Scientist: This site mixes exposed leucines and phenylalanines with charged side chains, so a binder must cover greasy helical surface while satisfying its polar neighbours. The target is a histidine-containing phosphotransfer (HPt) domain protein from Rhodobacterales, and the binder is a nanobody, numbered sequentially along its chain.

The target is: MIDWDHIDQLRQELGRNEFLHVVTLFLDEVQEAFDRLKRATDAGQLRSDLHFLKGAALNLGFRDLAAKCRTDEAMLAAGRSDAVDLASIIDCFTRSRSAFLSGLDQRGETLPGAPAPGR

The starting design is: EVQLQESGGGLVQAGGSLRLSCAASGRLFLVIYIGWFRQAPGKEREFVAEIDAIEGYEYYADSVKGRFTISRDNAKNTVYLQMNSLKPEDTAVYYCAAQSPVSPDNYYWGQGTQVTVSS

Modelled complex:
């Protein structure tokens, strides 16, 4: 679900404060993209948002989310907008975000202003 | 805070080849995709090719598939566009572009390099 080797390398390269700042920015932008996806009315907008989500998911190490976005982007390119499963992508993001925040907490990292997961 | 410098543009005969380079610098961890757009006189800027920052997944416009190849050298932070079998229709200003969720228009842009394909 989460590529922790990638995340650990990013943290090592950036240092703690910059790493937490970048992760917070990406999570916020991903949430905004999901809000747009829920309102999308045409295949072009949906494809654009899925493409953005794939790129951002890779940077966050959300490998399962990136794979789902890639599959659905390919289906849109083939004219199969009916095959896109938005609920499945949203569920994958929700589970990935929860696993990511829990994994950060176990590593002694807590995002600024984020509530404690499940507590 | 991503800077992009293109090079490699010029005049070439139809059927010829050119290789464009884009040297990237600054806060490159903010980049989710990097690649190329082009703009012919009197036309809108259009996508050409891009590569994701993590897995190196390549994307191409249909008009250039099989003729253009995008690649990157991570050690040099440089992205290349190898353009083969050039056509007069490929004449345009080519822009390096880096997609980031934190840039003003979701993109950082280079200044452009002219490619002219004579018949």
């Amino acid at each position: 679900m989460i590529d922790w080797d990638h995340i650990d390398q990013l943290r090592q390269e950036l240092g703690r404060n910059e790493f937490l700042h970048v992760v917070t920015l990406f999570l916020d932008e991903v949430q905004e993209a999901f809000d747009r996806l829920k309102r999308a009315t045409d295949a072009g907008q949906l494809r654009s948002d899925l493409h953005f989500l794939k790129g951002a998911a890779l940077n966050l190490g959300f490998r399962d989310l990136a794979a789902k976005c890639r599959t659905d982007e390919a289906m849109l390119a083939a004219g199969r907008s009916d095959a896109v499963d938005l609920a499945s992508i949203i569920d994958c993001f929700t589970r990935s975000r929860s696993a990511f925040l829990s994994g950060l907490d176990q590593r002694g990292e807590t995002l600024p202003g984020a509530p404690a997961p499940g507590r | 805070e991503v800077q992009l410098q293109e090079s490699g543009g010029g005049l070439v005969q139809a059927g010829g080849s050119l290789r464009l380079s884009c040297a990237a610098s600054g806060r490159l961890f903010l980049v989710i995709y990097i690649g190329w757009f082009r703009q012919a006189p009197g036309k809108e800027r259009e996508f050409v090719a891009e590569i994701d920052a993590i897995e190196g997944y390549e994307y191409y416009a249909d008009s250039v598939k099989g003729r253009f190849t995008i690649s990157r050298d991570n050690a040099k932070n440089t992205v290349y566009l190898q353009m083969n079998s050039l056509k007069p229709e490929d004449t345009a200003v080519y822009y390096c572009a880096a997609q980031s969720p934190v840039s003003p228009d979701n993109y950082y842009w280079g200044q452009g390099t002219q490619v002219t394909v004579s018949s």

Colleague: The structures and outcomes here all come from computation, not from measurement.

Scientist: Each round builds on the best design so far. What would you expect from glycine in place of Asp105, in the binder's CDR3?

Colleague: Expect roughly unchanged binding. Neither residue keeps a steady contact with the target. Binder Ile32 loses contact with target Phe26, at no evident cost. The starting design stays.

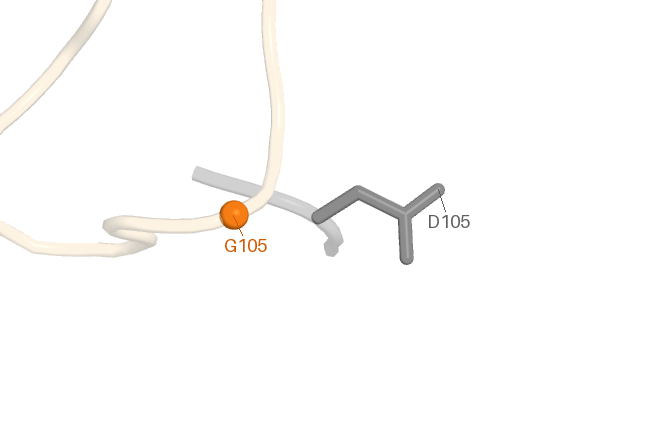
Glycine in place of Asp105, with old in gray and new in orange; target residues, otherwise blue, are too distant to appear. The close-ups each come from a single predicted structure, whose polar contacts are dashed; the text goes by what most predictions agree on, which may be fewer bonds.

Scientist: With histidine in place of Tyr33 in CDR1 and phenylalanine in place of Tyr59 in CDR2, would binding suffer?

Colleague: Yes, predicted binding suffers badly, and both edits are dropped. Tyr33 lies against target His51 and Gly55 and hydrogen-bonds to their backbone, while Tyr59 touches His51 and hydrogen-bonds to target Lys54. The variant cannot be placed reliably. Losing those bonds may matter, but neither edit can be blamed alone.

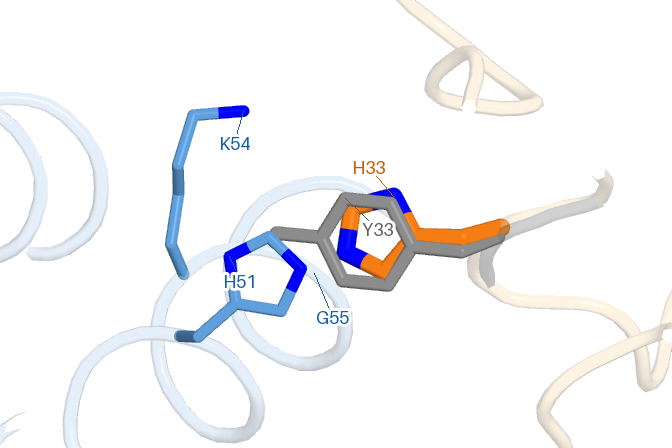
Histidine in place of Tyr33, overlaid on the earlier pose beside target His51, Lys54 and Gly55.

Scientist: Does methionine in place of Ile32 in CDR1, with valine in place of Ile54 in CDR2, compromise binding?

Colleague: No, it's a predicted improvement, and both edits carry forward. Met32 keeps isoleucine's contacts with target Phe26, Phe52 and Gly55, trading Asn59 for Ala56. Val54 keeps target Leu58 and Asn59 and adds His6. Binder Tyr33 also reaches target Lys54, although binder Asp52 loses its salt bridge to that lysine and binder Val31 its backbone hydrogen bond to Asn59. Better nonpolar fit may outweigh those losses, but the credit belongs to the pair.

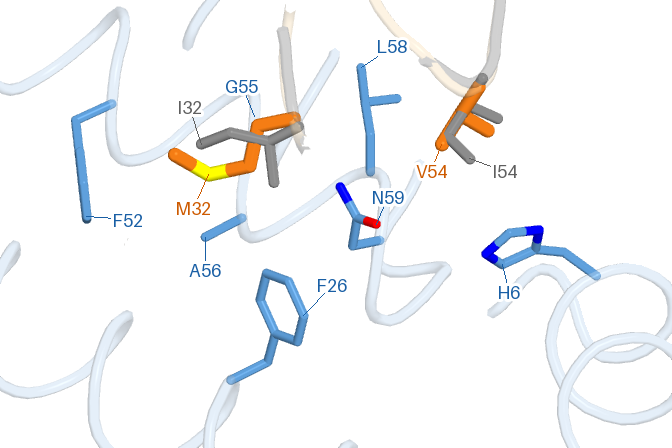
Methionine in place of Ile32 and valine in place of Ile54, with target His6, Phe26, Phe52, Ala56 and Leu58.

Scientist: Can you tell me whether asparagine in place of Met32 damages the interface?

Colleague: Yes, binding is predicted to suffer greatly. Of methionine's target partners, Asn32 keeps only Gly55. It hydrogen-bonds to target Asn59, as does binder Val31's backbone, but these bonds apparently cannot repay uncovering two phenylalanines and an alanine. Met32 stays.

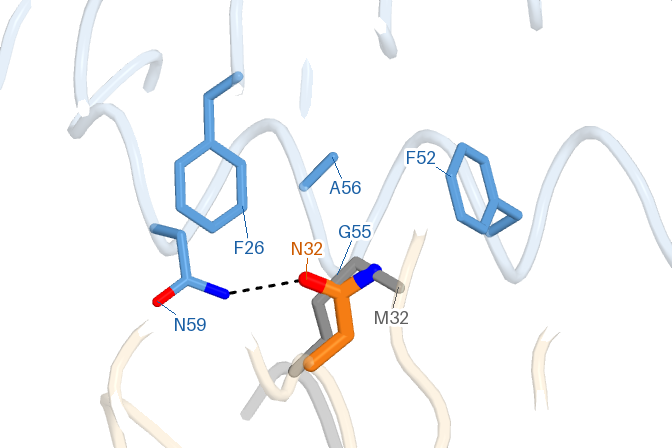
Asparagine in place of Met32, with target Phe26, Phe52, Gly55 and Asn59.

Scientist: What would you expect from glutamine in place of Tyr33 together with histidine in place of Pro101, in CDR3?

Colleague: Expect much weaker binding, so neither is kept. Tyrosine's ring covers target His51, Lys54 and Gly55, and proline rests against target Phe26, Glu29 and Phe52. Both fits may be disrupted, but no dependable bound arrangement emerges, and the two effects cannot be separated.

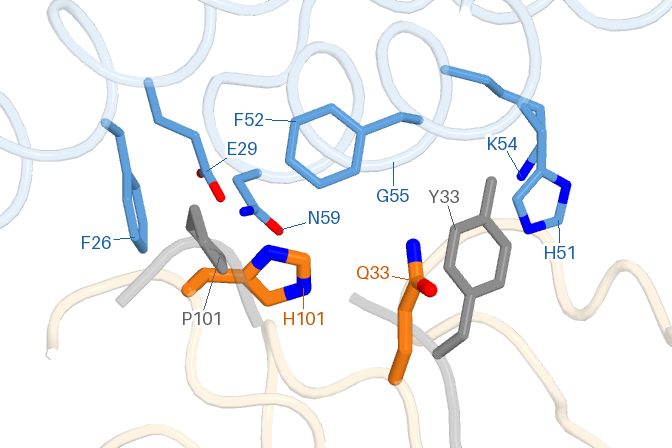
Glutamine in place of Tyr33 and histidine in place of Pro101, with target Phe26, Glu29, His51, Phe52 and Gly55.

Scientist: With aspartate in place of Val102, also in CDR3, would binding suffer?

Colleague: No, it is predicted to hold steady. Valine leans on target Leu25, which aspartate only grazes. Binder Pro101 picks up Leu25 while leaving target Phe52, perhaps compensating. With no clear gain, Val102 remains.

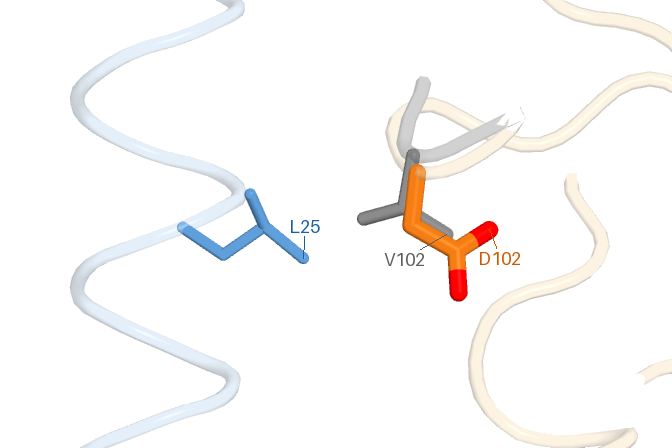
Aspartate in place of Val102, beside target Leu25.

Scientist: Does aspartate in place of Tyr33 compromise binding relative to the best design so far?

Colleague: Yes, severely in the prediction, so tyrosine stays. The variant's position on the target is uncertain. A short carboxylate probably cannot cover target His51, Lys54 and Gly55 as the ring does, and it has no hydroxyl to donate a hydrogen bond.

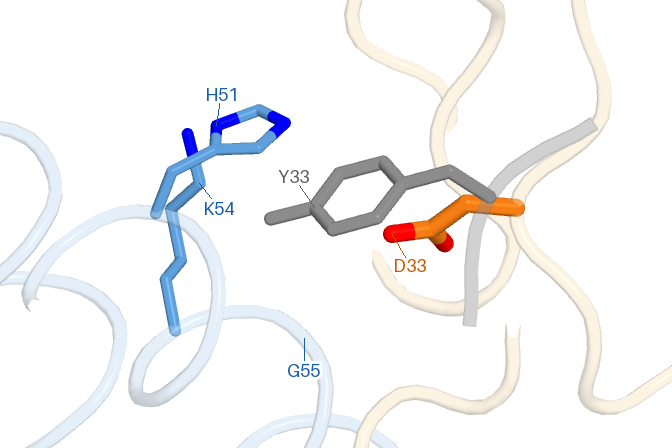
Aspartate in place of Tyr33, overlaid on the earlier pose beside target His51, Lys54 and Gly55.

Scientist: Can you tell me whether glutamine in place of Met32 damages the interface?

Colleague: Yes, expected binding falls sharply, and the edit is discarded. There is no trustworthy complex to inspect. Glutamine is about as long as methionine, which suggests that the patch formed by target Phe26, Phe52, Gly55 and Ala56 needs nonpolar character as well as reach.

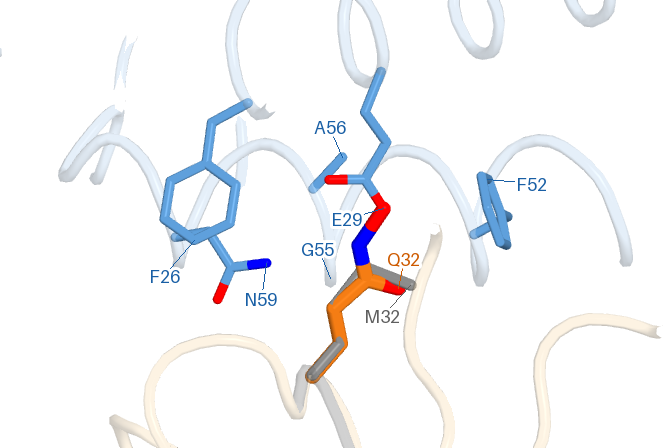
Glutamine in place of Met32, with target Phe26, Phe52, Gly55 and Ala56.

Scientist: What would you expect from serine in place of Val54?

Colleague: Expect weaker binding. Valine touches target His6, Leu58 and Asn59, whereas serine keeps only Leu58. Binder Phe29 gains a backbone hydrogen bond to Asn59, but the small polar side chain seems to leave too much surface uncovered. Valine is retained.

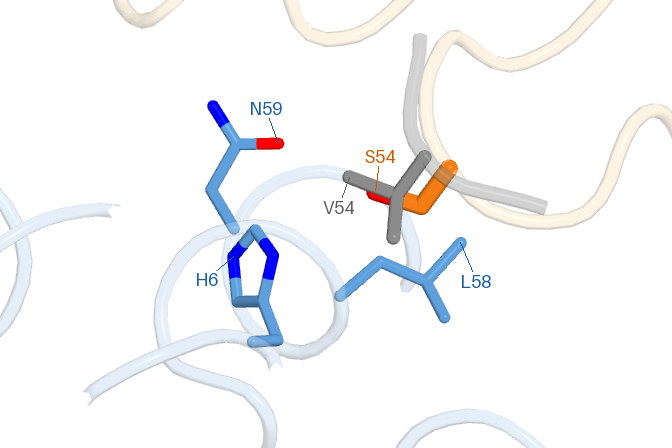
Serine in place of Val54, with target His6, Leu58 and Asn59.

Scientist: With phenylalanine in place of Tyr33, would binding suffer?

Colleague: Yes, modelled binding suffers, and Tyr33 stays. The ring still covers target His51, Lys54 and Gly55, but the hydrogen bonds to the target backbone disappear, and binder Tyr59 shifts its packing from His51 to Lys54. Since this round removes only the hydroxyl and costs less than aspartate does, ring and hydroxyl probably both contribute.

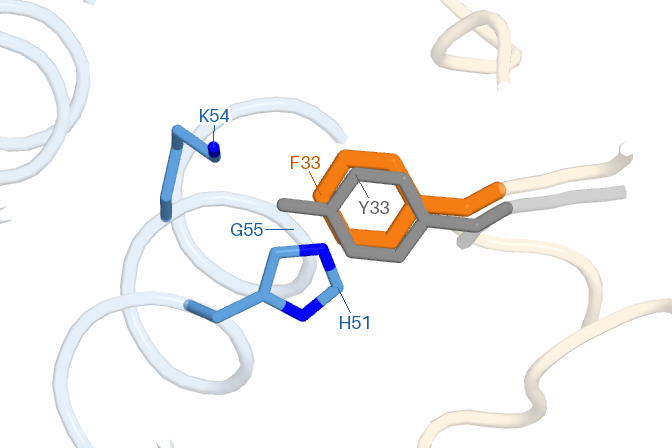
Phenylalanine in place of Tyr33, with target His51, Lys54 and Gly55.

Scientist: Does threonine in place of Glu55, in CDR2, compromise binding?

Colleague: Yes, the predicted loss is large, so glutamate remains. In the best design so far it simply rests on target Leu58, which hardly explains such a drop, and the variant has no reliable placement. Its salt bridge to target Arg70 in the starting design hints that charge may matter.

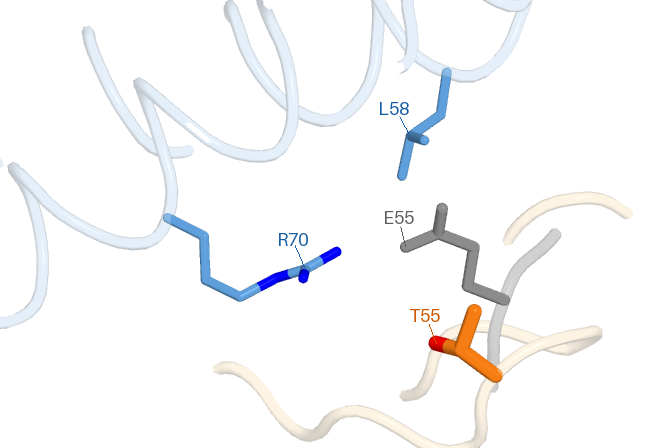
Threonine in place of Glu55, with target Leu58 and Arg70.

Scientist: Can you tell me whether proline in place of Val54 damages the interface?

Colleague: Yes, computed binding suffers heavily, and valine stays. Its contacts with target His6, Leu58 and Asn59 give way to an uncertain arrangement. Proline is nonpolar too, but it restricts the backbone and removes an amide hydrogen, so it may distort CDR2.

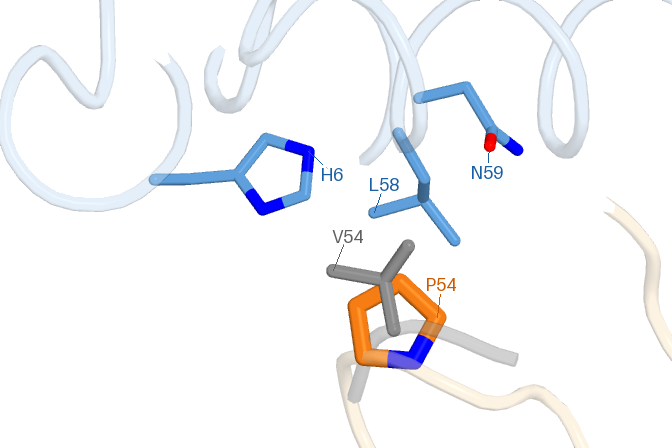
Proline in place of Val54, overlaid on the earlier pose beside target His6, Leu58 and Asn59.

Scientist: What would you expect from leucine in place of Asp52 in CDR2, with valine in place of Asn106 in CDR3?

Colleague: Expect far weaker binding; neither edit survives. Asp52 sits against target Leu58, while Asn106 only brushes target Phe52. Removing an acid near the target's basic residues could be costly, but the variant settles into no convincing complex, and either edit could be responsible.

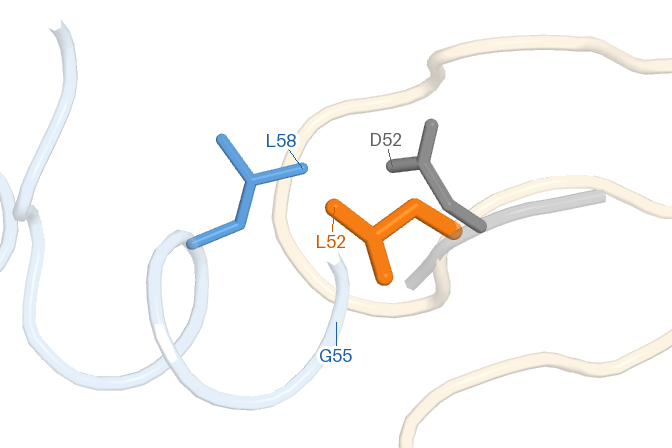
Leucine in place of Asp52, with target Gly55 and Leu58.

Scientist: With tyrosine in place of Phe29, in CDR1, would binding suffer?

Colleague: No, predicted binding improves, making this the best design so far. The ring keeps target Leu14 and Val22, and now also touches and hydrogen-bonds to target Glu18. The hydroxyl seems to add a polar partner without sacrificing nonpolar cover, although binder Tyr59 loses its contact with target His51.

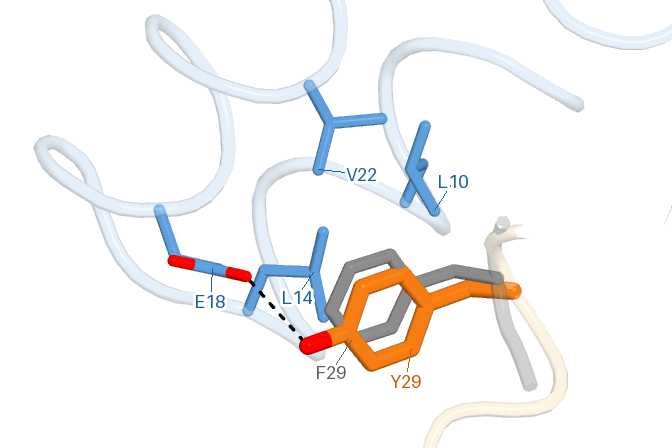
Tyrosine in place of Phe29, with target Leu10, Leu14, Glu18 and Val22.

Scientist: Does tyrosine in place of Met32 compromise binding?

Colleague: Yes, it is predicted to, so methionine stays. Tyr32 keeps target Phe26, Phe52, Gly55 and Ala56 and adds Asn59, while Phe26 exchanges binder Pro101 for binder Leu30. Those contacts alone don't explain the loss; perhaps a rigid ring fits less comfortably than a flexible chain.

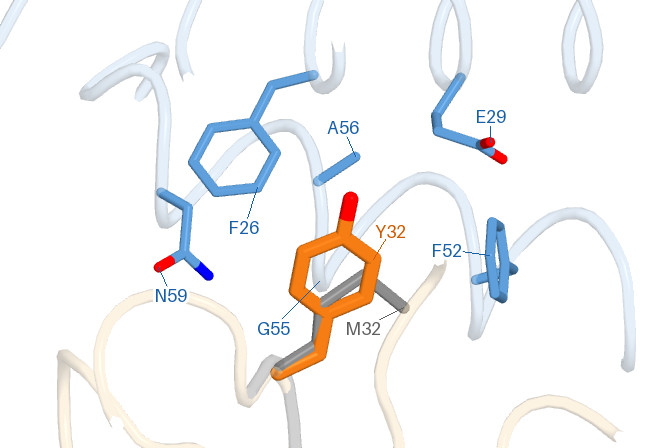
Tyrosine in place of Met32, with target Phe26, Phe52, Ala56 and Asn59.

Scientist: Can you tell me whether glutamate in place of Asp52 damages the interface?

Colleague: No, it is expected to benefit binding, and it is kept. Glu52 still touches target Leu58 and adds a salt bridge to target Arg70, probably because the extra methylene extends its reach. Binder Val31 regains its backbone hydrogen bond to target Asn59. Binder Glu55 comes near target Asp3, a pairing of like charges that seems tolerated.

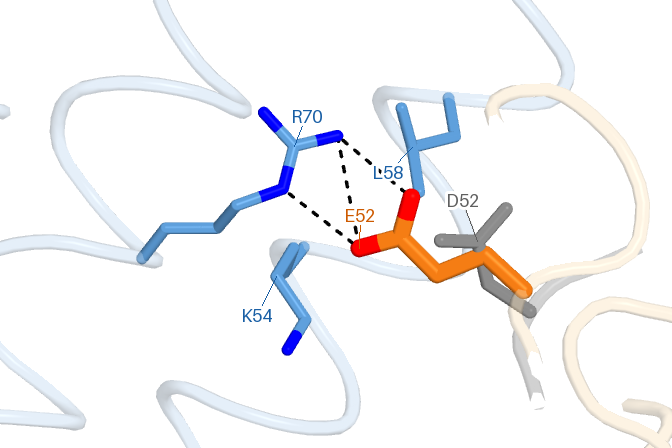
Glutamate in place of Asp52, with target Lys54, Leu58 and Arg70.

Scientist: Which design is best overall?

Colleague: The one carrying Tyr29, Met32, Glu52 and Val54. Its interface is confidently modelled, and its predicted binding is far better than the starting design's.

Its sequence is: EVQLQESGGGLVQAGGSLRLSCAASGRLYLVMYIGWFRQAPGKEREFVAEIEAVEGYEYYADSVKGRFTISRDNAKNTVYLQMNSLKPEDTAVYYCAAQSPVSPDNYYWGQGTQVTVSS

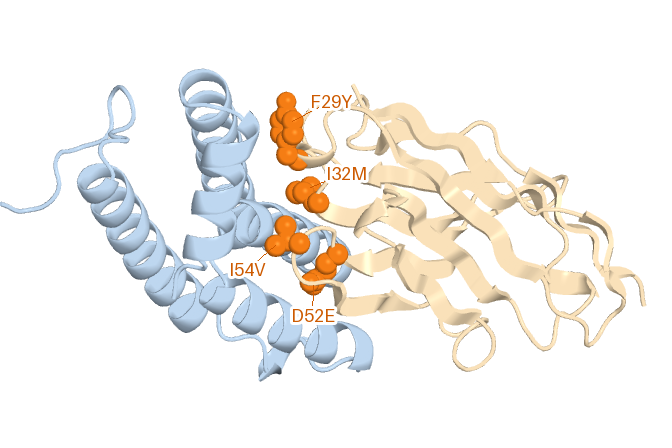
The whole final complex, with the target pale blue, the binder pale orange and the side chains that differ from the start as orange spheres.

Scientist: So what does this target want from a binder?

Colleague: In CDR1, the predictions favor a flexible nonpolar side chain at 32 against target Phe26 and Phe52, with tyrosines at 29 and 33 that both pack and hydrogen-bond: the first to target Glu18, the second to the target backbone at His51 and Gly55. In CDR2 they favor a compact nonpolar residue at 54 against target Leu58, and glutamates at 52 and 55 reaching target Arg70. In CDR3, Pro101 covers target Phe26 and Glu29, though it is never edited alone, while positions 102 and 105 tolerate the edits tried.

They argue against amides or tyrosine at binder position 32, losing the ring or hydroxyl at 33, serine or proline at 54, and threonine at 55.